The target was 7,8-dihydroneopterin aldolase from Alphaproteobacteria.

Target sequence: MTDRIFVTNLCLHGFHGVHKAEKSLGQKFFIDIDCRLGQPATSTDLMEETVHYGEVCDLAEELSGKTVFNLIETFAERIADAILQKWDIVEEVTVTVRKPSAPIRHLVDHVGVSITRARNG

Starting minibinder sequence: NNVDLEDELGEIEQTIELLKYLIKAYNKVKDDGDDDDDELEELEDEIRIATYFLRAQVHFFPRLIASQ

Structure prediction before any mutation:
Amino acid sequence: MTDRIFVTNLCLHGFHGVHKAEKSLGQKFFIDIDCRLGQPATSTDLMEETVHYGEVCDLAEELSGKTVFNLIETFAERIADAILQKWDIVEEVTVTVRKPSAPIRHLVDHVGVSITRARNG
Amino acid sequence: NNVDLEDELGEIEQTIELLKYLIKAYNKVKDDGDDDDDELEELEDEIRIATYFLRAQVHFFPRLIASQ
């Protein structure tokens, strides 16, 4: 199935990072979430039987507020795992986390990671 | 659209306050003599990291305006 539900450029304030300044001050993270479905997105007209993008945003926000991760790779993986666990209809999820304020010596627009996880491997 | 510009300015101001604190701490340790080279090195690293953080925040700010 090729139907997808997605969120683009979700902005969250979080404290993820290894440096003291990151953990004390926090920074903005920008998140893309793309869920590939195992059945048509319109197979029923019922909210509880499909992925609601508002709930996807809420889940990501809750994870970000509940835990401080050292690595954005871990943050992205936890979002992907939580989505797969919450919605059986999701066969594959890609989570991209962008970190525009990363405190590195190089000047970049952002650094980031993109993690893809599938229900069956 | 997902970011409040005044909120981002507040974050920049907080980073500046951290830098002021770290610089004061560095100067105090340095003025107390050569007691702890490891402490001075740690403070130098913290100042460097906070400076990179500040520069990244300032670099990002115009892109926030463009994304409105």

All structures and effects on binding described here came from computation, not measurement.

The first trial, A56T, gave a variant predicted to bind less tightly than the starting design, which remained the template. Ala56, in the binder's second helix, lay against target Ser101, whereas the threonine variant could not be placed reliably. The site may have lacked room for a branched side chain.

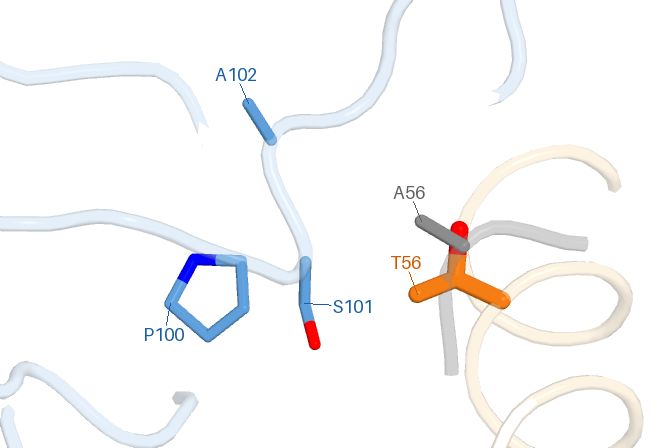
A56T beside target Pro100, Ser101 and Ala102, with the old side chain gray, the new one orange and target residues blue. Here and below, any dashes link polar atoms that lie close in one sampled model; the text counts only contacts that most of the models share.

With E8W, the modelled interaction benefited. Glu8, in the binder's first helix, had formed a salt bridge with target Lys28. Tryptophan rested against the same lysine, whose long hydrocarbon stem probably suited a broad aromatic ring. This variant became the template.

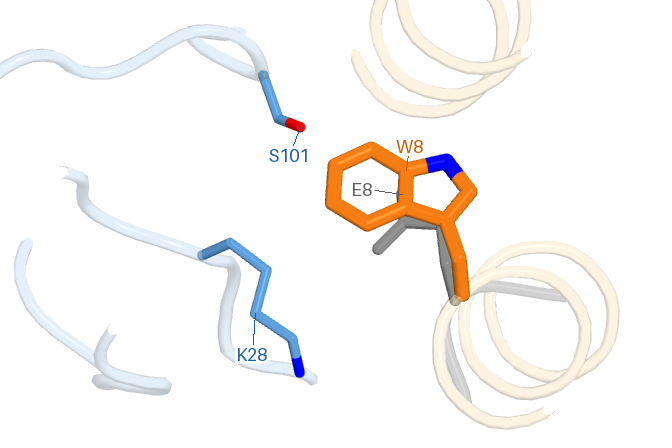
E8W with target Lys28 and Ser101.

For Q57K, the computed outcome was strongly positive for binding. Gln57, in the binder's second helix, had only grazed target Ser101. Lysine settled against that serine and donated a hydrogen bond to the backbone of target Gly26, presumably helped by its longer reach. The replacement joined E8W in the template.

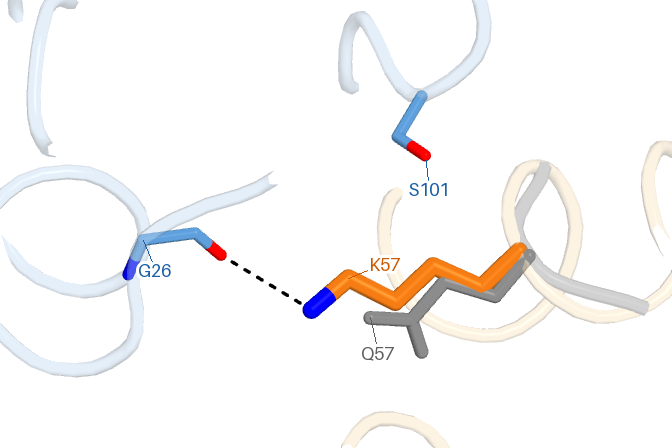
Q57K with target Gly26 and Ser101.

The E46Y/F60W variant was expected to bind far less tightly than the template and was discarded. In the binder's second helix, Glu46 had paired with target Lys20, and Phe60 had nestled against target Phe30 and Pro100. No dependable model of the new complex emerged, so lost charge and added bulk were both possible causes.

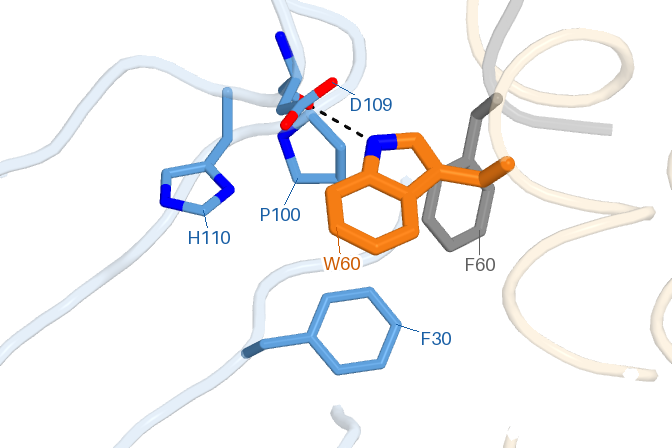
F60W with target Phe30, Pro100, Asp109 and His110.

The predicted interaction suffered greatly with E46S/K57Q, and the template stood. The pair removed the charge facing target Lys20 and the lysine that reached target Gly26, leaving the binding mode uncertain. Undoing Q57K probably contributed, but the share of E46S could not be separated.

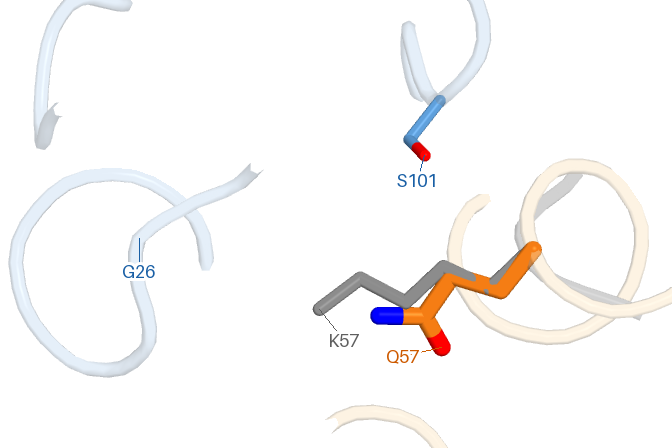
K57Q with target Gly26 and Ser101.

Computed against the template, T15V was essentially flat for binding and was not retained. Thr15, in the binder's first helix, had leaned on target Leu25, which valine only brushed. Binder Gln14 took up contact with that leucine, perhaps offsetting the loss of binder Phe53's contact there and of binder Lys57's hydrogen bond to target Gly26.

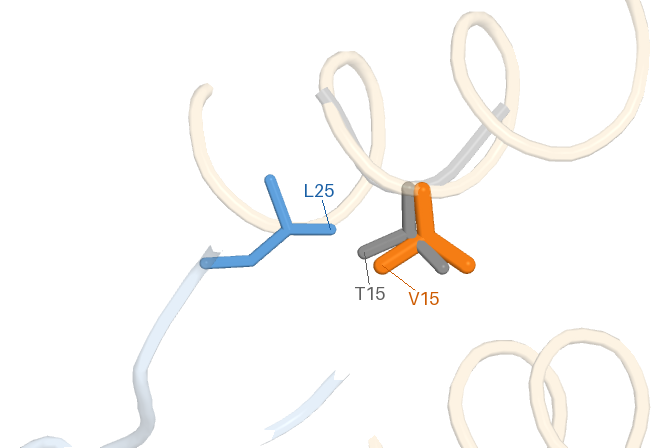
T15V with target Leu25.

The H59F variant was predicted to bind about as well as the template, which was kept. His59, in the binder's second helix, had lain against target Leu107. Phenylalanine merely skimmed target Leu107, Val108 and Asp109, while binder Val3 gained contact with target Lys28. The more hydrophobic ring apparently found little to cover.

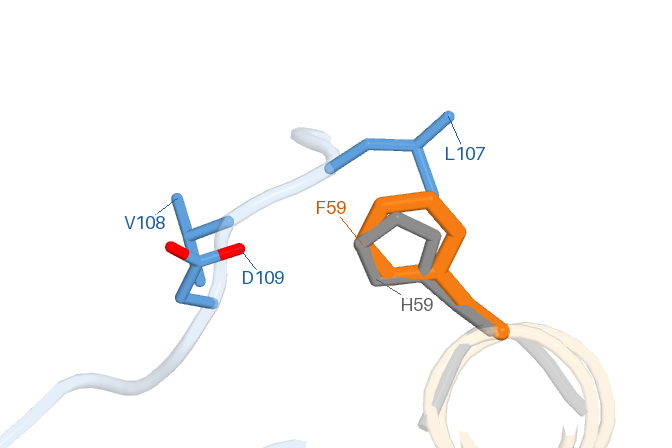
H59F with target Leu107, Val108 and Asp109.

With Y52E, the modelled interaction suffered, and tyrosine stayed. At this second-helix position, both side chains lay along target Pro103, Ile104 and Arg105. Elsewhere, contacts with target Phe30 and Arg105 were gained, while contacts with target Leu25 and Ser101 and a hydrogen bond to the target Asp109 backbone were lost. Despite the nearby positive charge, the proline and isoleucine probably suited a ring better than a carboxylate.

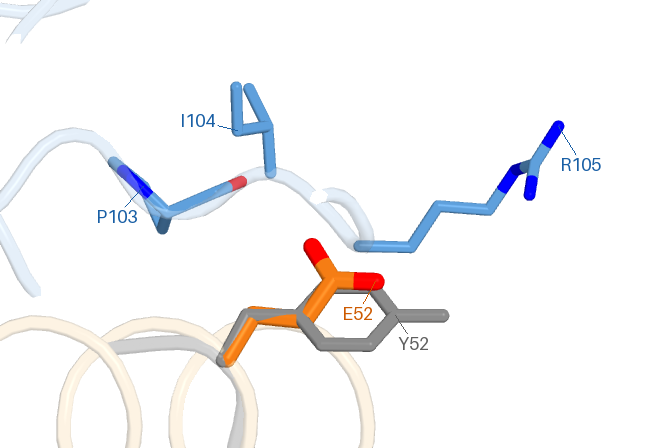
Y52E with target Pro103, Ile104 and Arg105.

The computed effect of W8D/K57S was strongly negative for binding, and neither replacement was kept. Short side chains displaced the tryptophan on target Lys28 and the lysine at target Gly26 and Ser101. The variant had no convincing bound arrangement, and either loss could have been responsible.

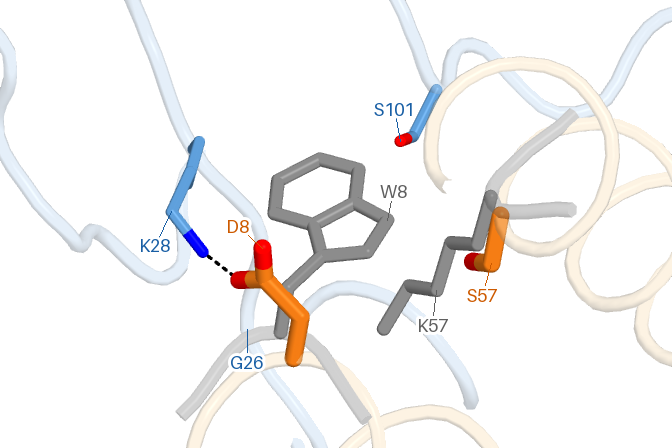
W8D/K57S with target Gly26, Lys28 and Ser101.

The D7E variant was expected to bind about as tightly as the template and was not adopted. Either acid at this first-helix position formed a salt bridge with target Lys28, suggesting that the flexible lysine could accommodate a partner one methylene longer.

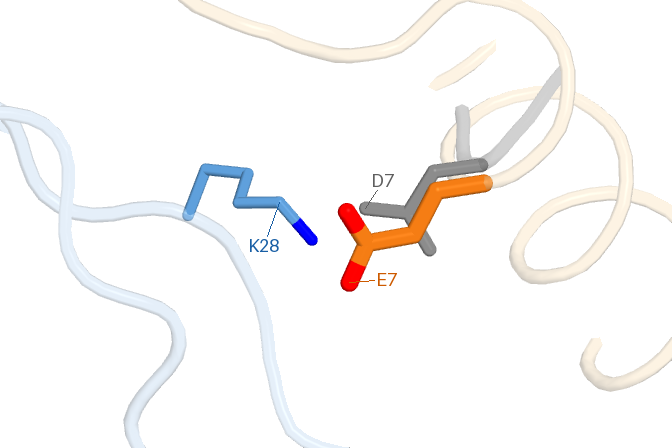
D7E with target Lys28.

With E46Y/R63A, the predicted interaction suffered heavily, so the template was unchanged. Binder Tyr46 rested on target Lys20 and Ala21 but could not reproduce the salt bridge. Arg63, late in the binder's second helix, had held target Asp109 through a salt bridge and a backbone hydrogen bond, whereas alanine made no lasting contact. Two ion pairs vanished together, and their separate costs were unresolved.

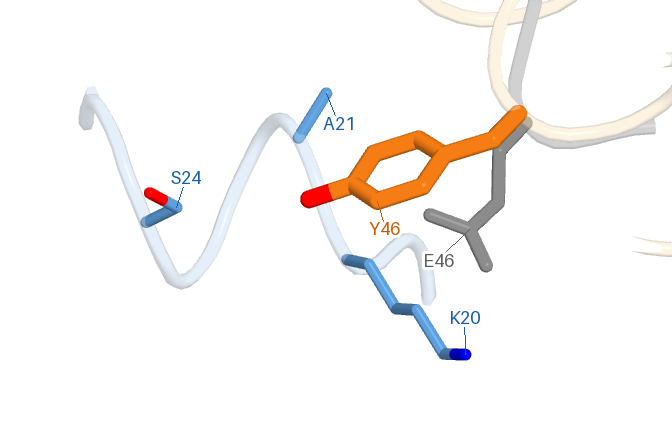
E46Y with target Lys20, Ala21 and Ser24.

For T15V/F61L, the computed outcome was positive for binding, and both replacements entered the template. Binder Val15 again ceded contact with target Leu25 to binder Gln14, and binder Lys57 moved its hydrogen bond from target Gly26 to target Ser101. Since T15V alone had been neutral, the gain appeared to depend on F61L, singly or in combination. Neither side chain at that second-helix position touched the target consistently, so the contacts gave no direct explanation.

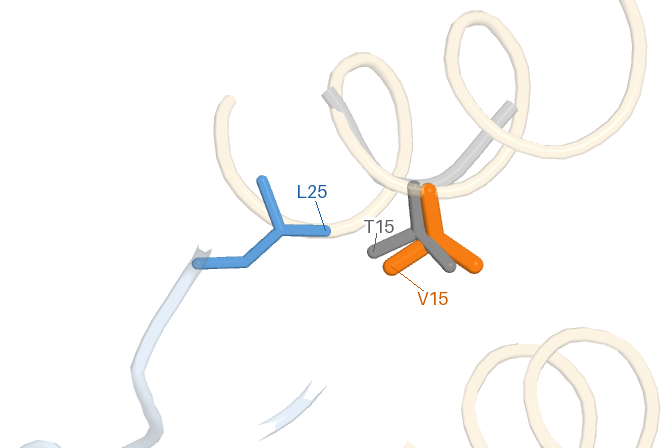
T15V, one member of the pair, with target Leu25.

The H59L variant was predicted to bind less tightly than the new template and was dropped. Here binder His59 both contacted target Leu107 and hydrogen-bonded to target Asp109. Leucine scarcely reached the former and could not bond to the latter, and the binder's Asn2 and Arg63 lost hydrogen bonds to the target backbone. Because phenylalanine had been tolerated on the earlier template, ring shape may have mattered alongside polarity.

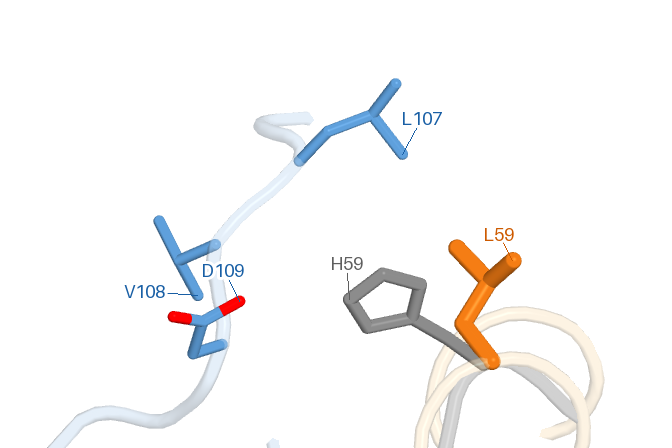
H59L with target Leu107, Val108 and Asp109.

The modelled interaction suffered with F60Q, which was set aside. Glutamine kept the contact with target Pro100 and added a hydrogen bond to target Ser101, but gave up target Phe30. The binder's Asn2 also lost its bond to target Asn9, and its Val3 left target Cys11. The new polar contact seemed poor compensation for aromatic packing.

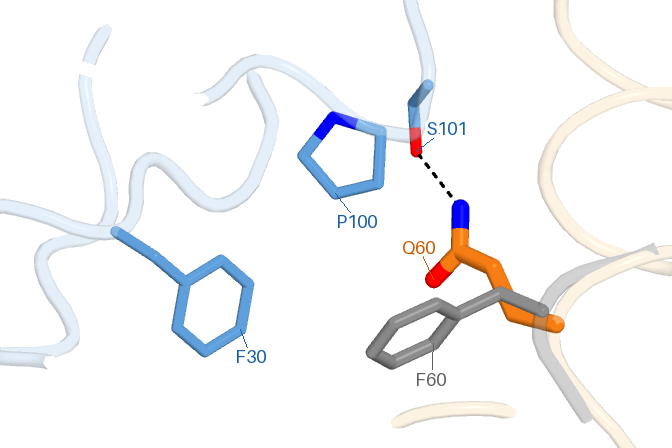
F60Q with target Phe30, Pro100 and Ser101.

The computed effect of V29A was roughly flat for binding, and valine remained. Neither residue at this position in the binder's first helix engaged the target persistently, consistent with a site outside the interface.

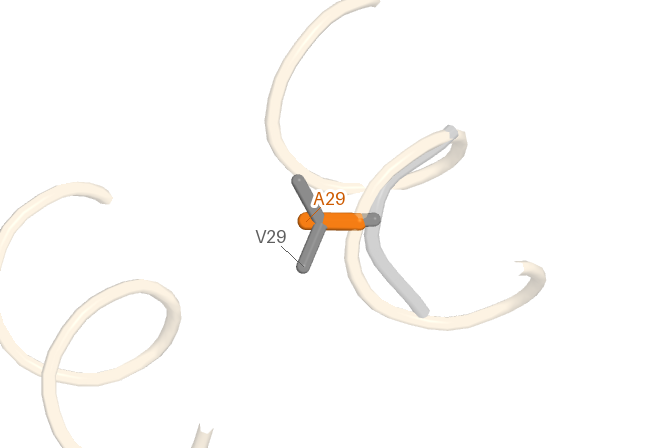
V29A, with no target residue near enough to draw.

The R55F variant was expected to bind less tightly than the template and was not kept. Arg55, in the binder's second helix, had lain along target Leu107 and hydrogen-bonded to the backbone of target Arg105. Phenylalanine hardly met the leucine, and hydrogen bonds from binder Asn2, His59 and Arg63 also disappeared. This stretch of target backbone probably called for a long hydrogen-bond donor.

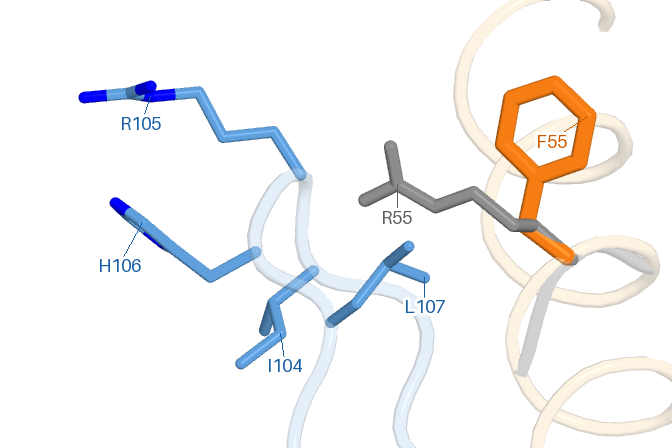
R55F with target Ile104, Arg105, His106 and Leu107.

With R63W, the predicted interaction suffered severely, and arginine was retained. Binder Arg63 had pressed against target Asp109 and hydrogen-bonded to its backbone, while tryptophan found no stable contact. This single replacement suggested that the acidic site preferred a flexible, positive donor, in keeping with the result for E46Y/R63A.

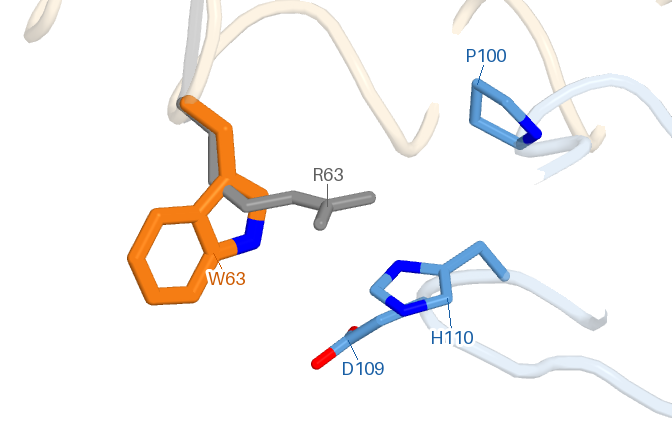
R63W with target Pro100, Asp109 and His110.

The best design overall was E8W/T15V/Q57K/F61L. It had a confidently modelled interface and was predicted to bind far better than the starting design.

Final sequence: NNVDLEDWLGEIEQVIELLKYLIKAYNKVKDDGDDDDDELEELEDEIRIATYFLRAKVHFLPRLIASQ

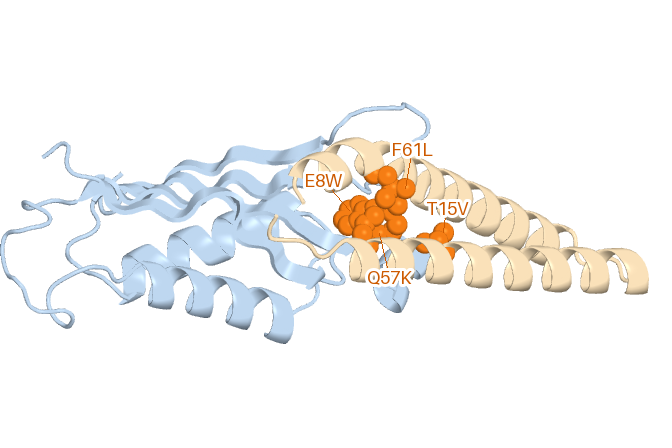
The final complex, with the target pale blue, the binder pale orange and side chains that differ from the start as orange spheres.

The predictions favored a binder whose second helix met the target loop from Pro100 to Asp109 with both rings and hydrogen-bond donors. Binder Tyr52 and Phe60 covered nonpolar patches, binder Arg55 and Arg63 reached the target backbone, and binder Lys57, beside target Ser101, brought the largest gain. Binder position 56 preferred alanine to threonine, while position 59 accepted histidine or phenylalanine. Leucine at binder position 61 was favored in company with valine at 15, for no clear structural reason.

Around this center, target Lys28 was best served by tryptophan at binder position 8, with either acid at 7. Other modelled contacts were never tested singly: the binder's nonpolar Leu18, Ile49 and Phe53 covered the region of target Ala21, Leu25 and Pro103, its Glu11 met target His13 and Lys28, and its Glu42 and Glu46 paired with target Lys20. In the binder, the predictions argued against trading the rings at 52 and 60 for smaller polar groups, shortening Lys57, placing leucine at 59, or exchanging either interface arginine for an aromatic residue.